# Designing a minibinder against YajD

The starting design is an 89-residue minibinder that lays its strands and nearby loops across helices and loops of the target, the putative HNH nuclease YajD from Bacteroidales.

Target sequence, possibly a single domain: MPYLKKAKKQHNPSNNRIERQKIYNTDRWHKLRASKLMRSPLCEVCLSKGVITPAFHIHHIDSFMNYEGMKRKEVAYNPDNLMSICEQCHNKLHNQIQRW

Starting binder: QVFPIVAMKIKILTEDEYKAALAEYKEKYPGKEYELPDGKQKVYIFYSKGEIVERDGKKYQLYSNYVFFVQNGKYQLLVFENEVPIIDD

Every structure and every effect on binding described here comes from computation, not experiment.

The binder's Y47, Y63 and N65 gather around target M38, while its K32 hydrogen bonds to target R39 and S40. Its I45, V67, F69 and F80 cover a hydrophobic patch made of target P41, L42, I52 and P54. Each mutant is built on the best design so far, the incumbent, and compared with it. Substitutions are always in the binder.

1. Should N65R go into affinity maturation, given that this strand asparagine hydrogen bonds to the backbone of target M38 and touches target P41? No; it is predicted to undermine binding. Arginine lies against M38 but loses both original interactions, probably because it is too long for the site.

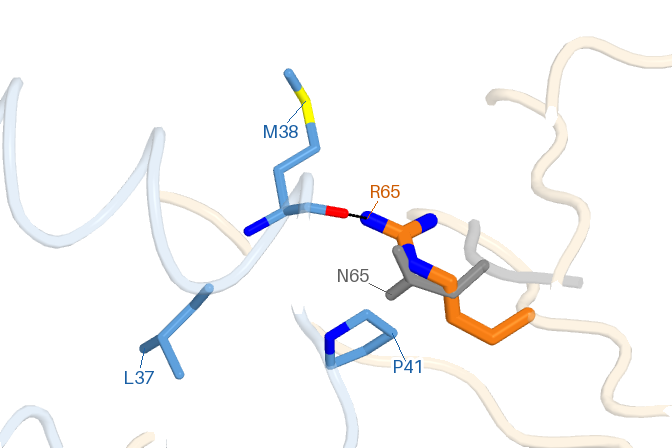
N65R beside target L37, M38 and P41, with the old side chain gray, the new one orange and target residues blue. In every panel, a dashed line is a polar contact in that particular model; only those that persist from model to model count as bonds in the text.

2. The binder's loop residue P37 rests on target S48, K49 and G50, and its strand residue F80 on target P41 and P54. Does P37I+F80M leave binding unchanged? Yes, the prediction is about the same, and the incumbent stays. Isoleucine retains only S48, while methionine keeps both prolines, suggesting that a flexible hydrophobic chain can stand in for the ring.

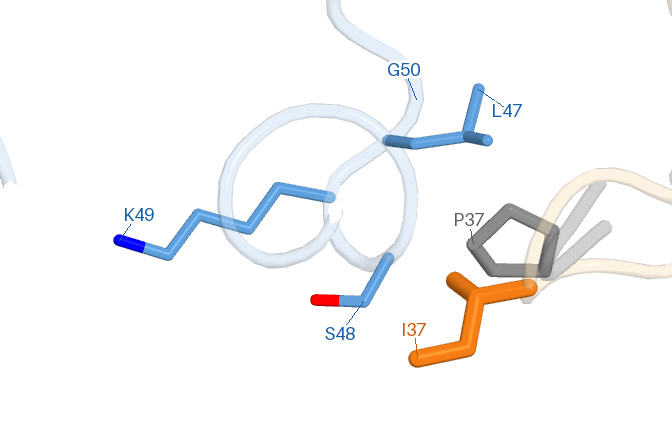
P37I beside target L47, S48, K49 and G50.

3. Is binding worse or better with F3T+P37Q, which replaces that same proline and a loop phenylalanine touching target R33 and L37? Worse, in the model. Threonine only grazes target F56, and glutamine finds no stable partner. Lost nonpolar contact is a likely cause, though the two effects cannot be separated.

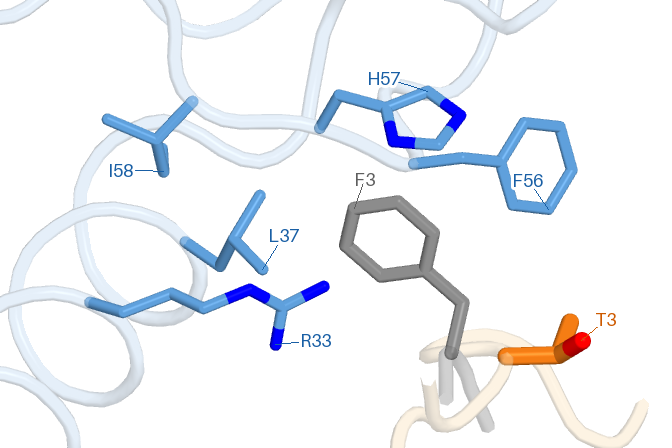
F3T with target R33, L37 and F56.

4. Should Q71N+F80M be taken forward, pairing the methionine over target P41 and P54 with the shortening of a strand glutamine that skims target G50 and I52? Yes; predicted binding rises greatly, and this mutant becomes the incumbent. N71 has no lasting contact, M80 keeps both prolines, and binder K32 now also rests against target S40. These small changes do not explain so large a gain, and neither substitution is tested alone.

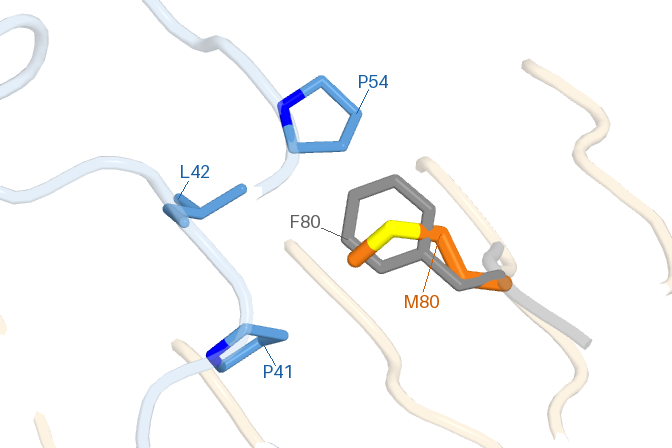
F80M with target P41, L42 and P54.

5. Does V6P, at a strand position with no regular target contact, leave binding unchanged? Yes, as modelled, so it is not kept. Proline reaches target F56 and binder I87 meets target K31, but these contacts apparently add little.

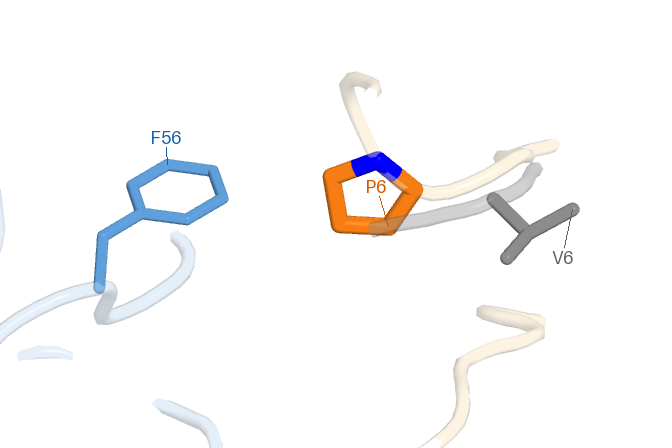
V6P next to target F56.

6. Binder K32 hydrogen bonds to target S40 and the backbone of target R39, close to the like charge of target K36, while binder N65 bonds to the backbone of target M38. Is binding worse or better with K32S+N65V? Far worse, by prediction. S32 loses hold of the target, and V65 keeps only a contact with target P41. Losing the hydrogen bonds at both sites probably outweighs any relief from charge repulsion.

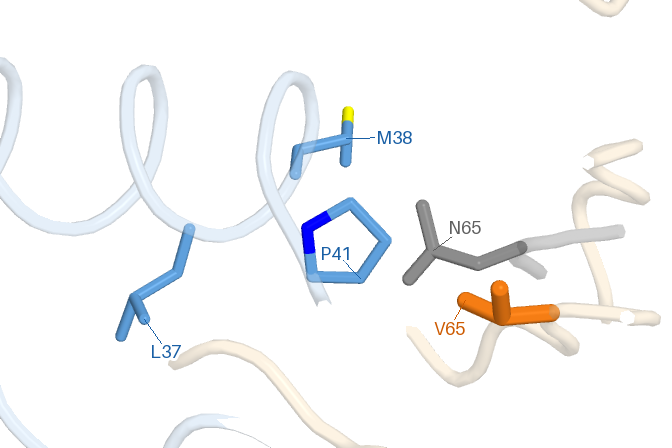
N65V with target L37, M38 and P41.

7. Should N65S go into affinity maturation, shortening the side chain that meets target P41 and the backbone of target M38? Yes; it is expected to boost binding, and it joins the incumbent. Serine preserves both interactions, while binder Y63 gains target A34 and S35 and binder M8 gains target F56, although a few other contacts lapse. A smaller hydrogen-bonding group may let the neighboring side chains settle more closely.

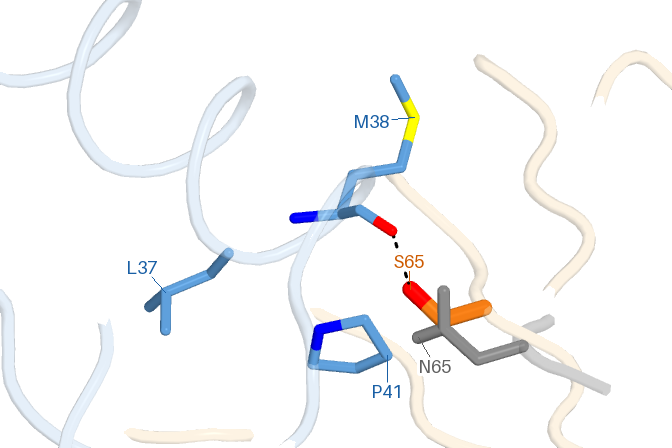
N65S with target L37, M38 and P41.

8. Binder F3 now makes a backbone hydrogen bond to target R33, and the strand residue Y47 lies on target M38 and R39. Does F3I+Y47V leave binding unchanged? No, computed binding goes down. I3 touches R33 without the bond, V47 reaches only M38, and binder Y63 loses target A34 and S35. Thinner coverage of this helix may be responsible, but this mutant cannot assign the loss to either substitution.

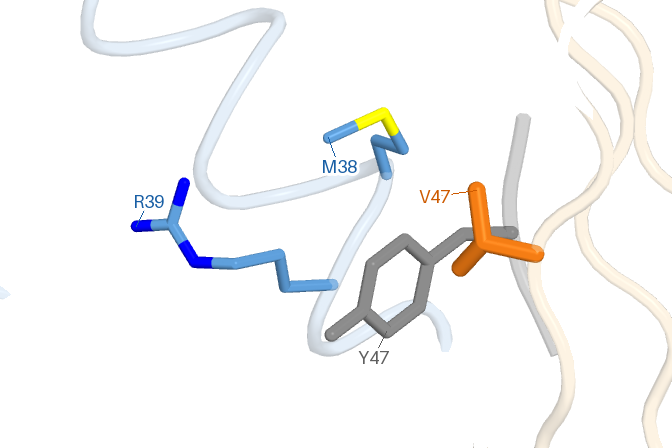
Y47V beside target M38 and R39.

9. Is binding worse or better with Y34W+Y63R, replacing one strand tyrosine on target L47 and another on target A34, S35 and M38? The prediction is worse. Tryptophan still meets L47, whereas arginine retains only M38. The ring at 63 may fit the helix better, though the bulkier W34 could also contribute.

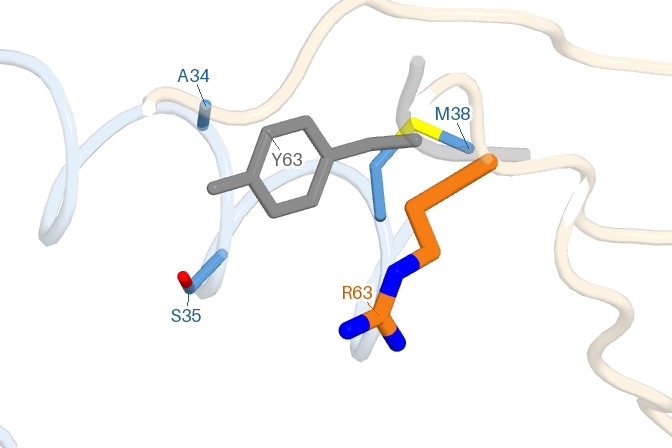
Y63R with target A34, S35 and M38.

10. Should P37D+Y47R be taken forward, putting charges where proline touches target K49 and G50 and tyrosine covers target M38 and R39? No; modelled binding falls sharply. D37 makes no lasting contact. R47 keeps both partners and hydrogen bonds to their backbones, but binder K32 loses its own bonds and binder Y34 leaves target L47. The new bonds seem a poor trade for the established interactions.

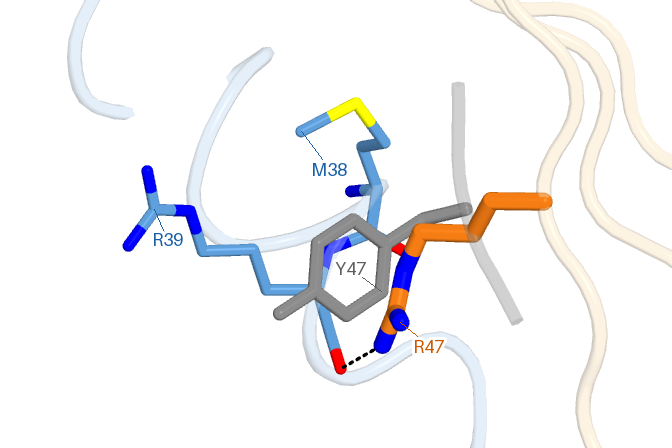
Y47R beside target M38 and R39.

11. Does Y63E, replacing only the ring that spans target A34, S35 and M38, leave binding unchanged? No, predicted binding drops. Glutamate holds only M38, as arginine did, and binder Y47 loses its contact with that residue. Since both charges give up the same contacts, the site probably prefers a broad, uncharged side chain.

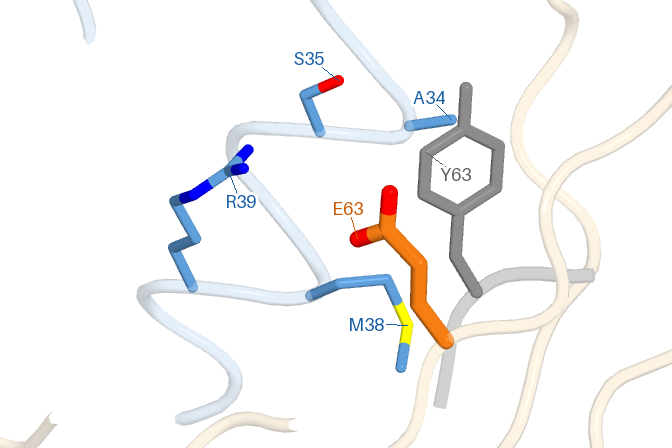
Y63E with target A34, S35, M38 and R39.

12. Is binding worse or better with F69Y, at a strand position resting on target I52? Neither; the prediction hardly moves, and the incumbent stays. Tyrosine keeps I52, so the ring appears to do the work with or without a hydroxyl.

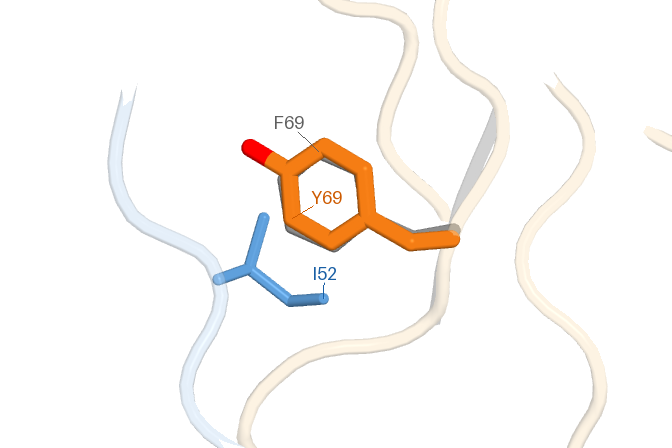
F69Y next to target I52.

13. The binder's loop residue L36 brushes target L47, G50 and I52, and its S65 bonds to the backbone of target M38. Should L36F+S65A go into affinity maturation? No; it is predicted to weaken binding severely. Phenylalanine settles on G50 and I52, alanine touches target P41 but cannot make the bond, and the binder shifts on the target. The missing hydroxyl fits the earlier losses at 65, although the larger F36 might also drive the shift.

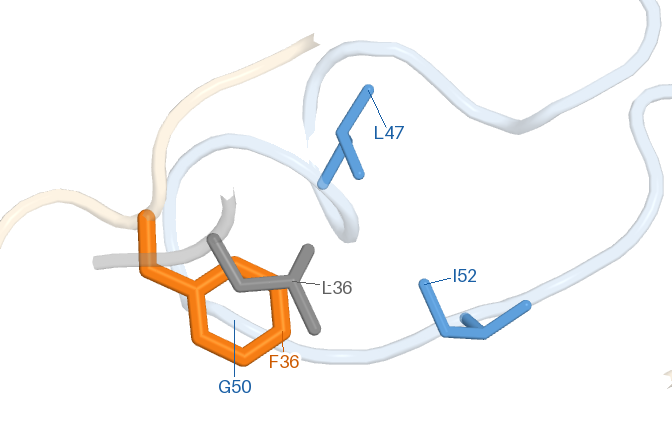
L36F with target L47, G50 and I52.

14. Does S64T+N82L leave binding unchanged, when the strand serine only skims target M38 and the strand asparagine only skims target R33, A34 and L37? Yes, computed binding is much the same, and neither is kept. T64 has no stable contact, while L82 lies against target L37 and M38 and binder K58 forms a salt bridge with target D27. Contacts lost by binder Y63 and M80 may cancel these gains.

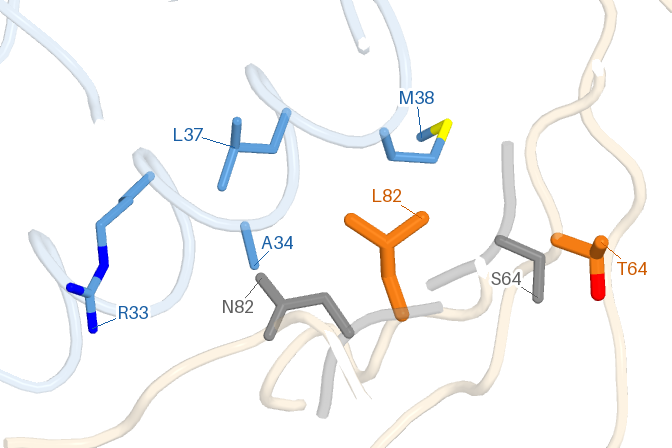
S64T+N82L with target R33, A34, L37 and M38.

15. Is binding worse or better with F3V, at the loop residue whose backbone bonds to target R33? Neither, in the model, so the incumbent stands. Valine makes no persistent contact, which suggests that this position contributes little in the current design.

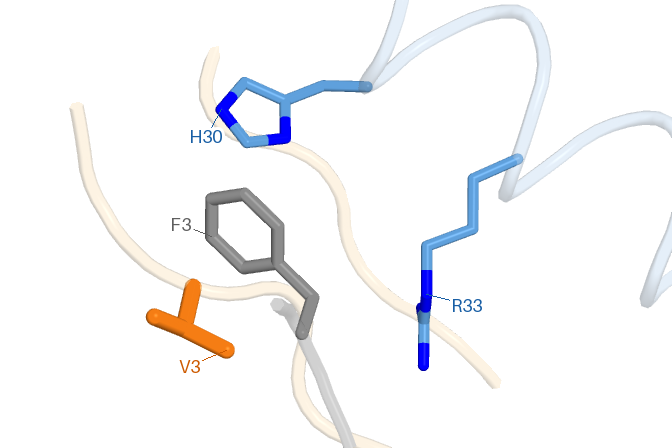
F3V with target H30 and R33.

16. Should Y47V go forward on its own, removing the ring from target M38 and R39? No; it is expected to undermine binding. Valine again misses R39, and binder Y63 again loses target A34 and S35. This substitution could therefore account for the loss in mutant 8, and the tyrosine may help seat its neighbor as well as cover the target.

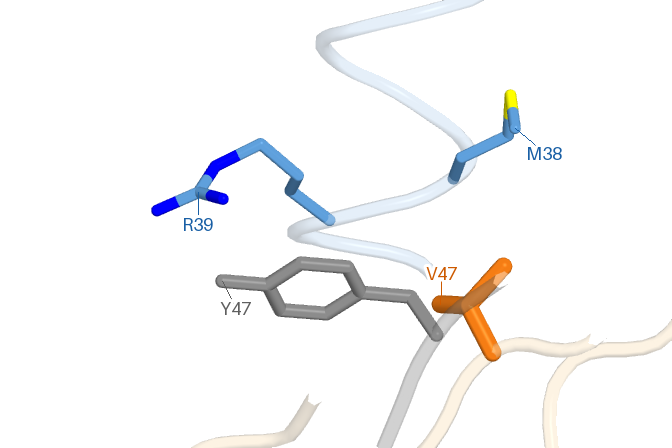
Y47V with target M38 and R39.

17. Does L36M leave binding unchanged, where leucine lightly touches target L47, G50 and I52? Yes, the predicted effect is negligible, and it is not adopted. Methionine makes fuller contact with these same residues, but the cost of ordering a flexible chain may offset that.

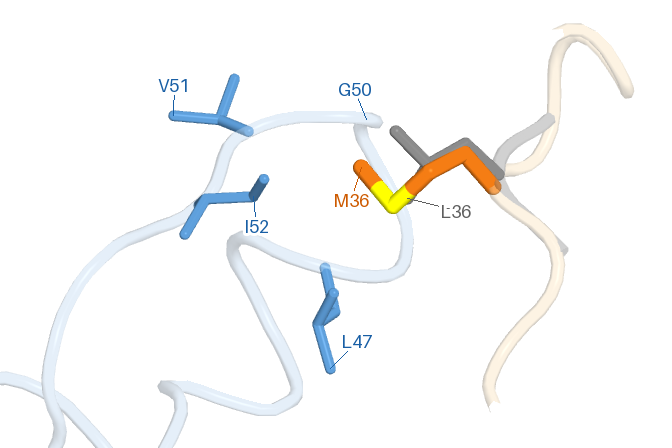
L36M with target L47, G50, V51 and I52.

The best design is mutant 7, which carries N65S+Q71N+F80M. Its interface is modelled with confidence, and it is predicted to bind far better than the start.

Final binder: QVFPIVAMKIKILTEDEYKAALAEYKEKYPGKEYELPDGKQKVYIFYSKGEIVERDGKKYQLYSSYVFFVNNGKYQLLVMENEVPIIDD

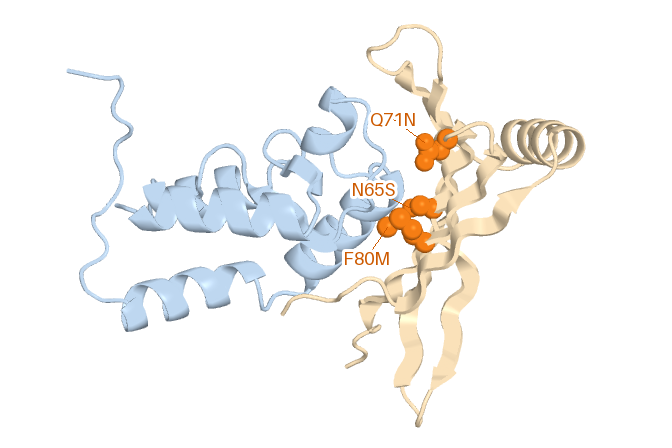
The final complex, with the target pale blue, the binder pale orange and the side chains of N65S+Q71N+F80M as orange spheres.

The predictions favor a binder anchored on the target stretch from M38 to P41. Binder position 65 needs a small side chain that hydrogen bonds to the backbone of target M38, with serine ahead of asparagine. Tyrosines at 47 and 63 cover the adjoining helix, and K32 appears worth keeping for its bonds to target R39 and S40. Hydrophobic binder residues at 34, 45, 67, 69 and 80 cover target L47, P41, L42, I52 and P54, and M80 is best retained together with N71.

The predictions disfavor a long or nonpolar residue at 65, a small or charged one at 47, and a charge at 63, though some of that evidence comes from paired substitutions. Polar replacements for binder P37 appear only in pairs that fare worse. Extra contact at binder positions 6, 36 and 82 brings no predicted gain, so preserving the central hydrogen bonds and aromatic rings comes first.